User: The target is an NR LBD domain-containing protein from Caenorhabditis.

Target sequence: MDSFLDNLSSYKEVSGTQRDLPEWLTIDLVSSIEFAKRLPDITKFKDSDKEELIRSSCFTIAIAIQAIESYFEKHRTVVMPDGTDVIQAMKKAGTFINSDYTQMFVTILDPLHREQFTIDELVLTLQLLFYTIAPPDNLSVEGKVQLEKSVKASMQCLMVLLITQDKSNFSARYGALTALNETFITVTHIHKLKMKEAEPFRQKLRDLLIEQCVFDYRPTH

Starting minibinder: MSEETRYLIEYDGREYVVVISDTGRATVEGADDLVAQALPSGRIFVFDTDTFEASLVESIREL

Predicted structure:
């Protein structure tokens, strides 16, 4: 089990020094990109369309991976693989101390614990999420056509899985998974707004990947 | 030397080899019109890009 995609739970734990939150954010964004590279249809997009799909979804998929890994490790809040409790780390650093904001690191796990989604359901759900975040108008004409195909294939794979598991309840299960994706999108939007408000924290995150995926920087001509 | 994992599967009455790379990407050997995806549980989806039908298959055996 050496592939990240075979295991959405982190296996990057290293005994010794804990990473700080900016390091974990970079790692999670890299993990999101590796997830995208393994999608079955991703190679059918030309490079510029692929880059747009990845940049648009990267932070949302990273947030989802954090939540899913914490859920599988049976945590009540988002905890990084080295044991870093994100809320406690933010309190110690004196950043993002608003209680409504920090509570989102707890409540993002609620649908996961309530529904007990399996890893297969979550992988296919994240695949669908990846293809549904980017605005189609940001893609080439060819990219829009391929995106439609990739969305349809992803929906069919998820539906086939759910029907195979329980013919009598697959529609409700599908609805719960799509609601989970909407939660990931909403939480990500709030995180982006908070990160833009905290300029000293942004200065710690001076990384091209973070600028593009979190702060939505797009290079000009 | 590749560190691929290879599985024999049955799809639409025919046998195929699914190759899973060391990065986890799955392909169907010798079939350009089929796409594969390996799930963490070991289940494999195969679908025909012409018909858009997806099948959840289990490997017959590892090769």
């Amino acid at each position: 089990m050496d592939s990240f995609l075979d295991n959405l739970s982190s296996y990057k734990e290293v005994s010794g020094t804990q990473r700080d939150l900016p390091e974990w954010l970079t790692i999670d964004l890299v993990s999101s990109i590796e997830f995208a590279k393994r999608l079955p249809d991703i190679t059918k997009f030309k490079d510029s369309d692929k880059e747009e799909l990845i940049r648009s979804s990267c932070f949302t998929i990273a947030i989802a991976i954090q939540a899913i890994e914490s859920y599988f490790e049976k945590h009540r809040t988002v905890v990084m693989p080295d044991g870093t409790d994100v809320i406690q780390a933010m309190k110690k650093a004196g950043t993002f101390i608003n209680s409504d904001y920090t509570q989102m690191f707890v409540t993002i796990l609620d649908p996961l614990h309530r529904e007990q989604f399996t890893i297969d359901e979550l992988v296919l759900t994240l695949q669908l999420l990846f293809y549904t975040i980017a605005p189609p108008d940001n893609l080439s004409v060819e990219g829009k056509v391929q995106l439609e195909k990739s969305v349809k294939a992803s929906m069919q794979c998820l539906m086939v899985l759910l029907i195979t598991q329980d013919k009598s309840n697959f529609s409700a299960r599908y609805g719960a998974l799509t609601a989970l994706n909407e939660t990931f999108i909403t939480v990500t939007h709030i995180h982006k707004l908070k990160m833009k408000e905290a300029e000293p924290f942004r200065q710690k995150l001076r990384d091209l990947l973070i600028e593009q995926c979190v702060f939505d920087y797009r290079p000009t001509h | 030397m590749s560190e691929e994992t290879r599985y024999l599967i049955e799809y639409d009455g025919r046998e195929y080899v699914v190759v899973i790379s060391d990065t986890g990407r799955a392909t169907v050997e010798g079939a350009d019109d089929l796409v594969a995806q390996a799930l963490p549980s070991g289940r494999i989806f195969v679908f025909d890009t012409d018909t858009f039908e997806a099948s959840l298959v289990e490997s017959i055996r590892e090769l």

Model: Every structure here, and every gain, loss or tie, is a computational estimate rather than a measurement.

User: What happens when the binder changes G to A at position 24, V to I at 35, L to M at 39 and P to I at 40?

Model: Binder G24 grazes target R38, and V35 rests on target P40. Binder L39 and P40 cover the target's I119, D120, V123 and L124. The design scores far below the parent, the starting sequence. No reliable pose emerges, so the cause is unclear.

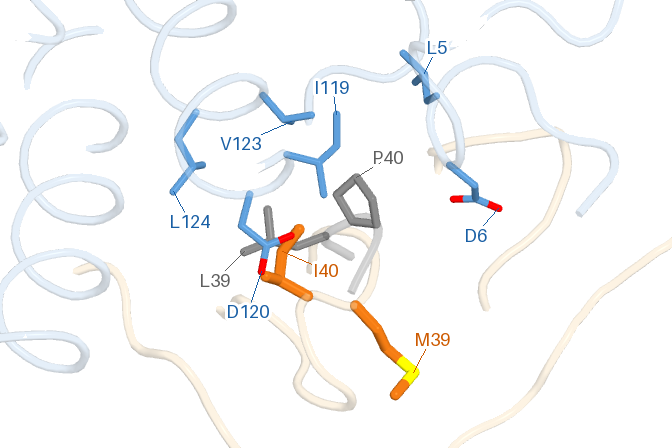
P to I at position 40 and L to M at 39, overlaid on the parent's pose, with old side chains gray, new ones orange, and target residues including D120, V123 and L124 blue. Throughout, dashed lines are the polar contacts of just the one model drawn; only those that persist from model to model count as bonds in the text.

User: And G to K at position 24, P to R at 40, T to W at 49 and L to H at 56?

Model: Binder G24 and T49 only brush target R38 and K44, while P40 lies against target I119 and V123, and L56 against target T164. This scores far below the parent, with its placement uncertain. Arginine may suit those nonpolar neighbors poorly, but no change is isolated.

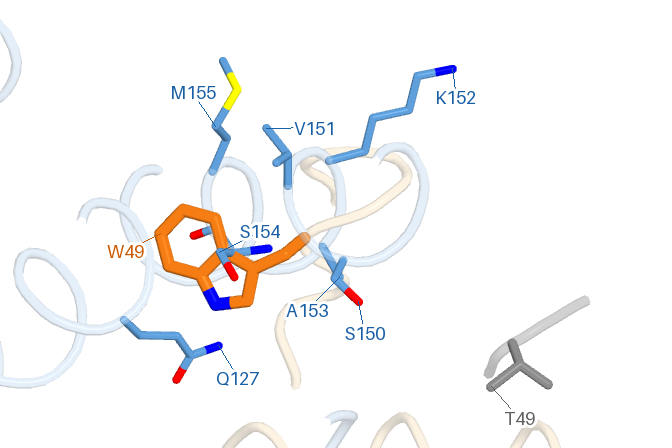
T to W at position 49, overlaid on the parent's pose near target K152, A153 and S154.

User: What about T to N at position 23, R to W at 43, F to I at 47 and L to Y at 56?

Model: Binder T23 hydrogen-bonds through its backbone to target R38, and R43 forms a salt bridge with target D120. Binder F47 and L56 touch target A153 and T164. The design scores far below the parent and has no dependable pose. Losing the charge pair could contribute.

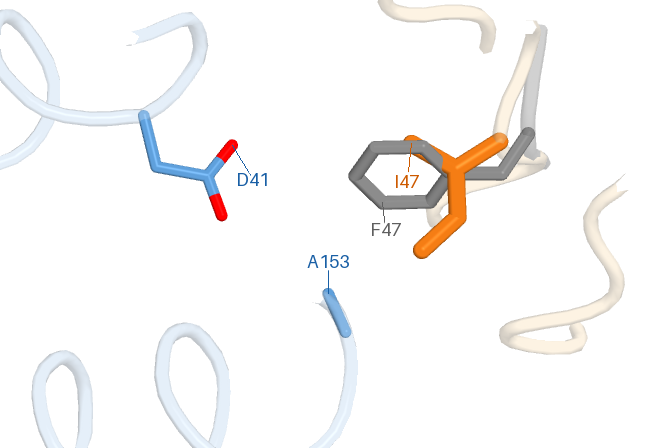
F to I at position 47, overlaid on the parent's pose beside target D41 and A153.

User: Suppose we change A to N at position 36, P to G at 40, E to D at 53 and A to M at 54?

Model: Binder A36 skims target P40, the binder's own P40 meets target I119 and V123, and E53 and A54 sit by target Q156. The result scores far below the parent, without a trustworthy pose. Glycine might loosen the loop, though the other changes could matter too.

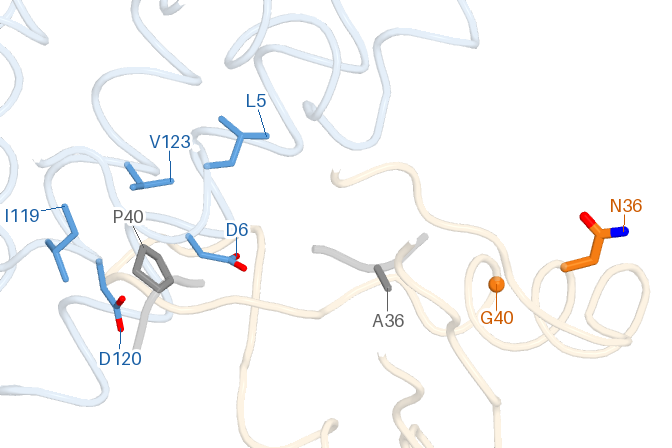
P to G at position 40 and A to N at 36, overlaid on the parent's pose with target I119, D120 and V123.

User: How does F to E at position 45 fare alone?

Model: Binder F45, on a strand, nestles against target L124, C157, V160 and L161. Glutamate scores far below the parent, and the model cannot place it confidently. Burying a charge on this hydrophobic patch is probably costly.

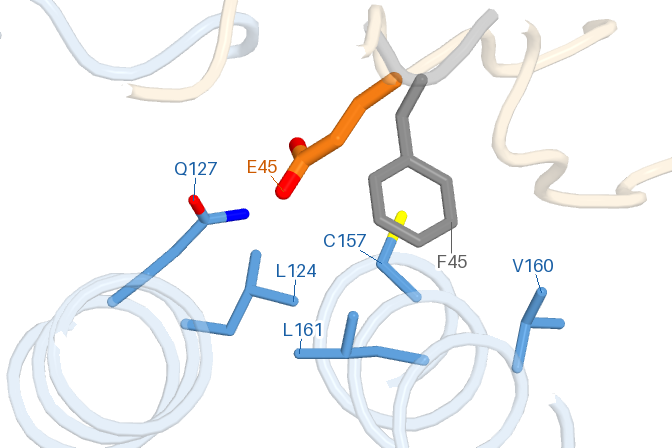
F to E at position 45, overlaid on the parent's pose among target L124, C157, V160 and L161.

User: And R to Y at position 25?

Model: Binder R25 hydrogen-bonds to target T43. With tyrosine, the design scores far below the parent and lacks a convincing pose. A rigid ring may be unable to replace arginine's long, flexible hydrogen-bond donor.

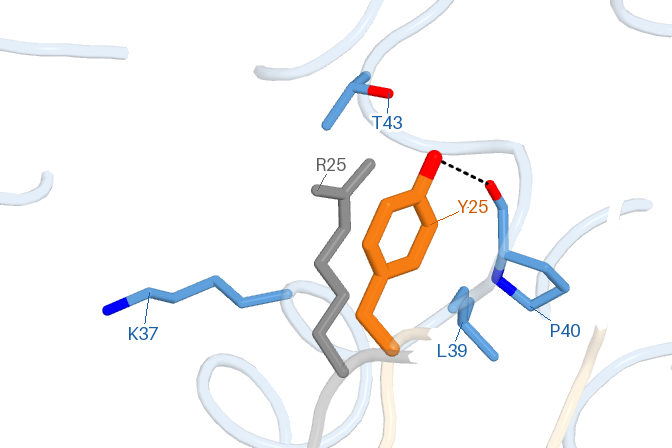
R to Y at position 25, near target K37, L39, P40 and T43.

User: What does L to F at position 39 do?

Model: Binder L39 sits against target D120 and L124. Phenylalanine scores far below the parent, leaving the pose unresolved. Both side chains are hydrophobic, so the ring's size or shape is the likely problem.

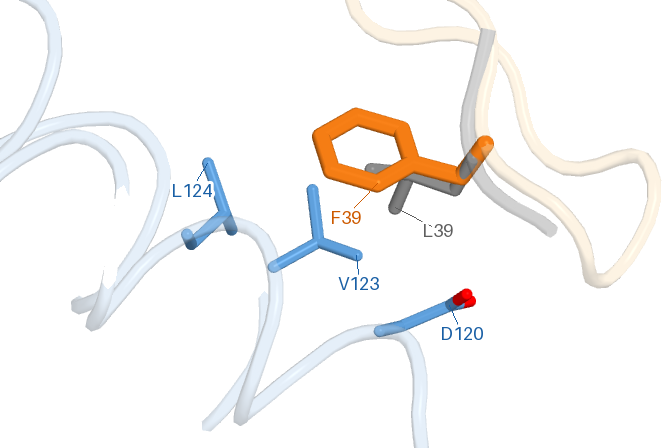
L to F at position 39, beside target D120, V123 and L124.

User: How about D to E at position 22, R to P at 25, Q to F at 37 and E to K at 53?

Model: Binder D22 has no lasting contact, and E53 grazes target Q156. Binder R25 hydrogen-bonds to target T43, while Q37 bonds to target Q127 and touches target P40. The set scores far below the parent, with no reliable pose. Neither proline nor phenylalanine can supply those bonds, and proline may distort the strand.

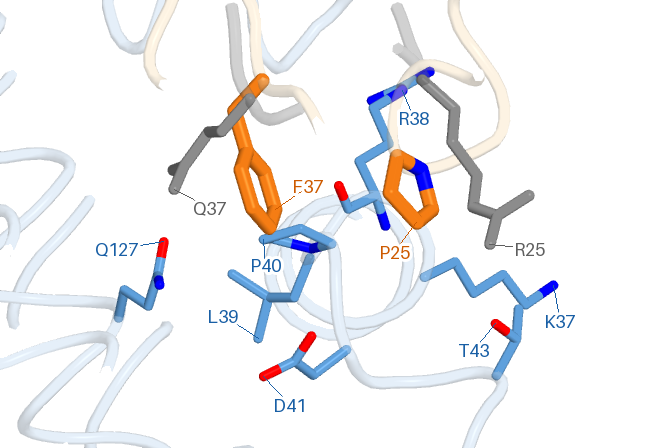
Q to F at position 37 and R to P at 25, overlaid on the parent's pose with target P40, T43 and Q127.

User: What about F to W at position 45?

Model: Binder F45 covers the hydrophobic patch around target C157. Tryptophan scores plainly below the parent, a smaller drop than with glutamate. Its pose is uncertain, but the larger ring may crowd the patch.

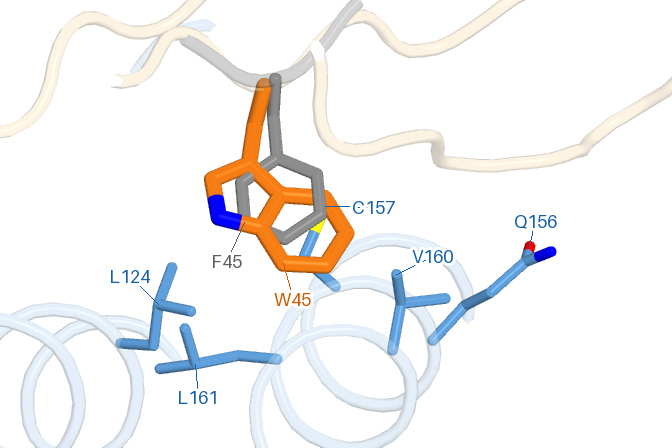
F to W at position 45, overlaid on the parent's pose near target L124, C157, V160 and L161.

User: And F to A at position 45?

Model: This replaces the same ring on target L124, C157, V160 and L161. It scores far below the parent, again without a settled pose. A methyl group probably leaves too much of the patch uncovered.

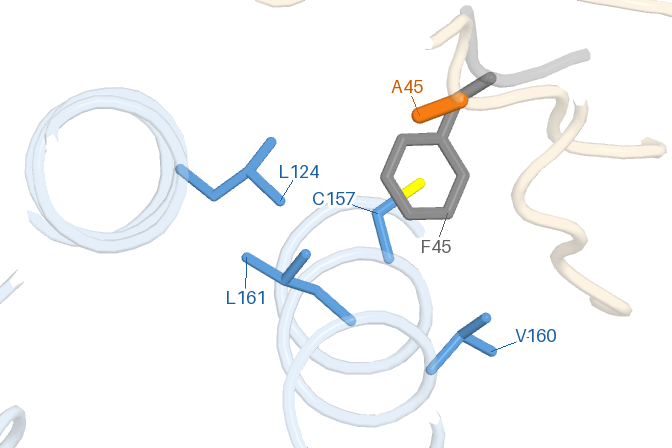
F to A at position 45, facing target L124, C157, V160 and L161.

User: What happens with F to R at position 47?

Model: Binder F47 leans on target A153. Arginine scores far above the parent, and this design takes over as parent. R47 keeps that contact and adds a salt bridge to target D41, which likely outweighs the like charge of nearby target K44. Binder T49 also gains hydrogen bonding to K44, while binder F45, F52 and A54 lose packing on target L161, K149 and Q156, respectively.

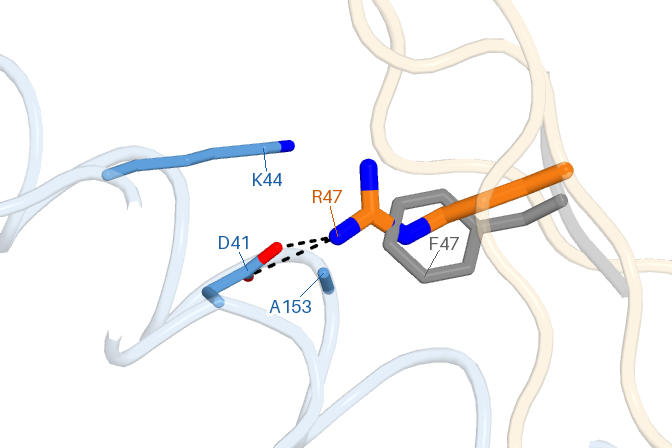
F to R at position 47, with target D41, K44 and A153.

User: What about D to E at position 22, T to S at 23, F to L at 45 and A to I at 54?

Model: Binder D22 makes no steady contact, and T23 bonds through its backbone to target R38. Binder F45 now touches target C157 and V160, while A54 hardly reaches those or Q156. The design scores clearly above the parent and replaces it.

Binder L45 packs against target L124 and C157, and I54 against target Q156, C157 and V160. The pair may cover the patch better, though neither is tested alone. Binder E22 stays free, S23 only grazes target R38, and T49 loses its bonds to target K44. Binder R25 gains a bond to target K37's backbone, R43 pairs with target D120, and R47 reaches target C157.

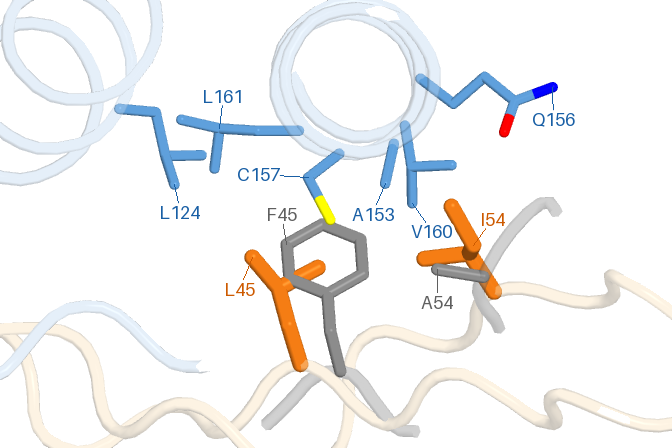
F to L at position 45 and A to I at 54, against target L124, Q156, C157 and V160.

User: And E to P at position 53?

Model: Binder E53 has no lasting target contact in this parent. Proline scores plainly below it. P53 makes no contact either, and small shifts, such as binder R47 leaving target C157, explain little. Proline may disturb the strand carrying I54.

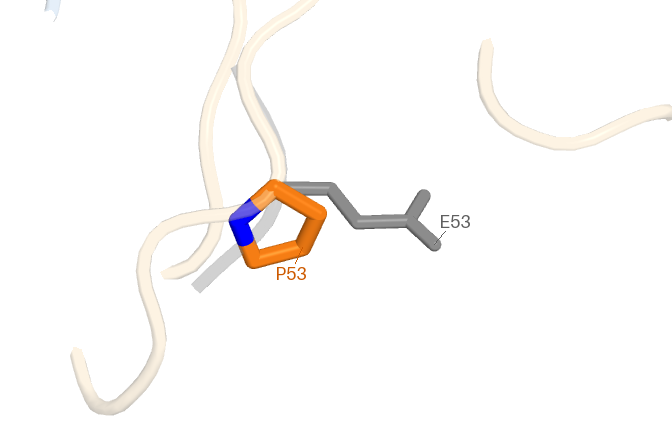
E to P at position 53, with no target residue near enough to draw.

User: Suppose we change T to E at position 49, T to G at 51, F to E at 52 and I to K at 60?

Model: None of these binder loop residues steadily touches the target. The combination scores clearly above the parent and is carried forward. Binder E52 forms a salt bridge with target K152, a plausible but unisolated source of the gain. E49 and G51 only skim the surface near target A153, and K60 stays clear. Binder R25 now bonds to target L39's backbone and V35 packs against target P40, while R47 leaves target C157.

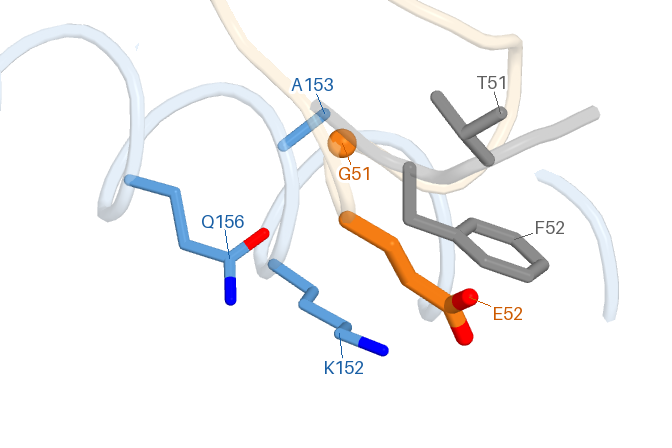
F to E at position 52 and T to G at 51, near target K152, A153 and Q156.

User: What about S to N at position 23, V to Y at 35, Q to R at 37 and R to Y at 43?

Model: Binder S23 brushes target R38, V35 and Q37 rest on target P40, Q37 bonds to target Q127, and R43 pairs with target D120. This design scores far below the parent and cannot be placed reliably. Added bulk around target P40 or the lost charge pair could be responsible.

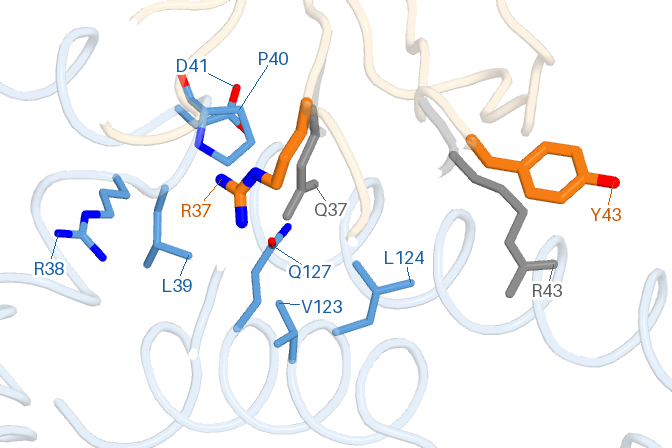
Q to R at position 37 and R to Y at 43, overlaid on the parent's pose near target P40, L124 and Q127.

User: Which design is best overall, and what does this target want?

Model: The best is the current parent, which scores far above the start and has a confidently predicted interface.

Final sequence: MSEETRYLIEYDGREYVVVISESGRATVEGADDLVAQALPSGRILVRDEDGEEISLVESKREL

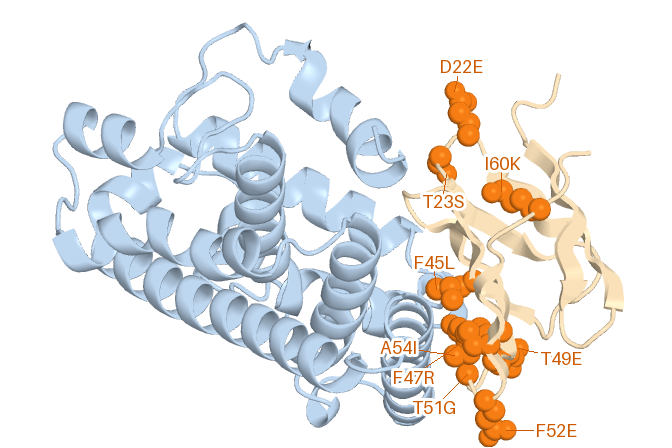
The final complex, with the target pale blue, the binder pale orange, and side chains that differ from the start as orange spheres.

The predictions favor medium-sized hydrophobic side chains at the center: binder L39, L45, I54 and L56 across target L124, C157, V160, L161 and T164. Binder P40 covers target I119 and V123, and V35 meets target P40.

Around these, they favor matched polar groups. Binder R47 pairs with target D41, R43 and S41 engage target D120, and D50 and E52 face target K149 and K152. Binder Q37 bonds to target Q127, and R25 to the target's backbone.

Single changes argue against glutamate, alanine or tryptophan at binder position 45, phenylalanine at 39, tyrosine at 25 and proline at 53. Replacing binder Q37, P40 or R43 also scores poorly, but only alongside other changes, so keeping them is a more tentative preference.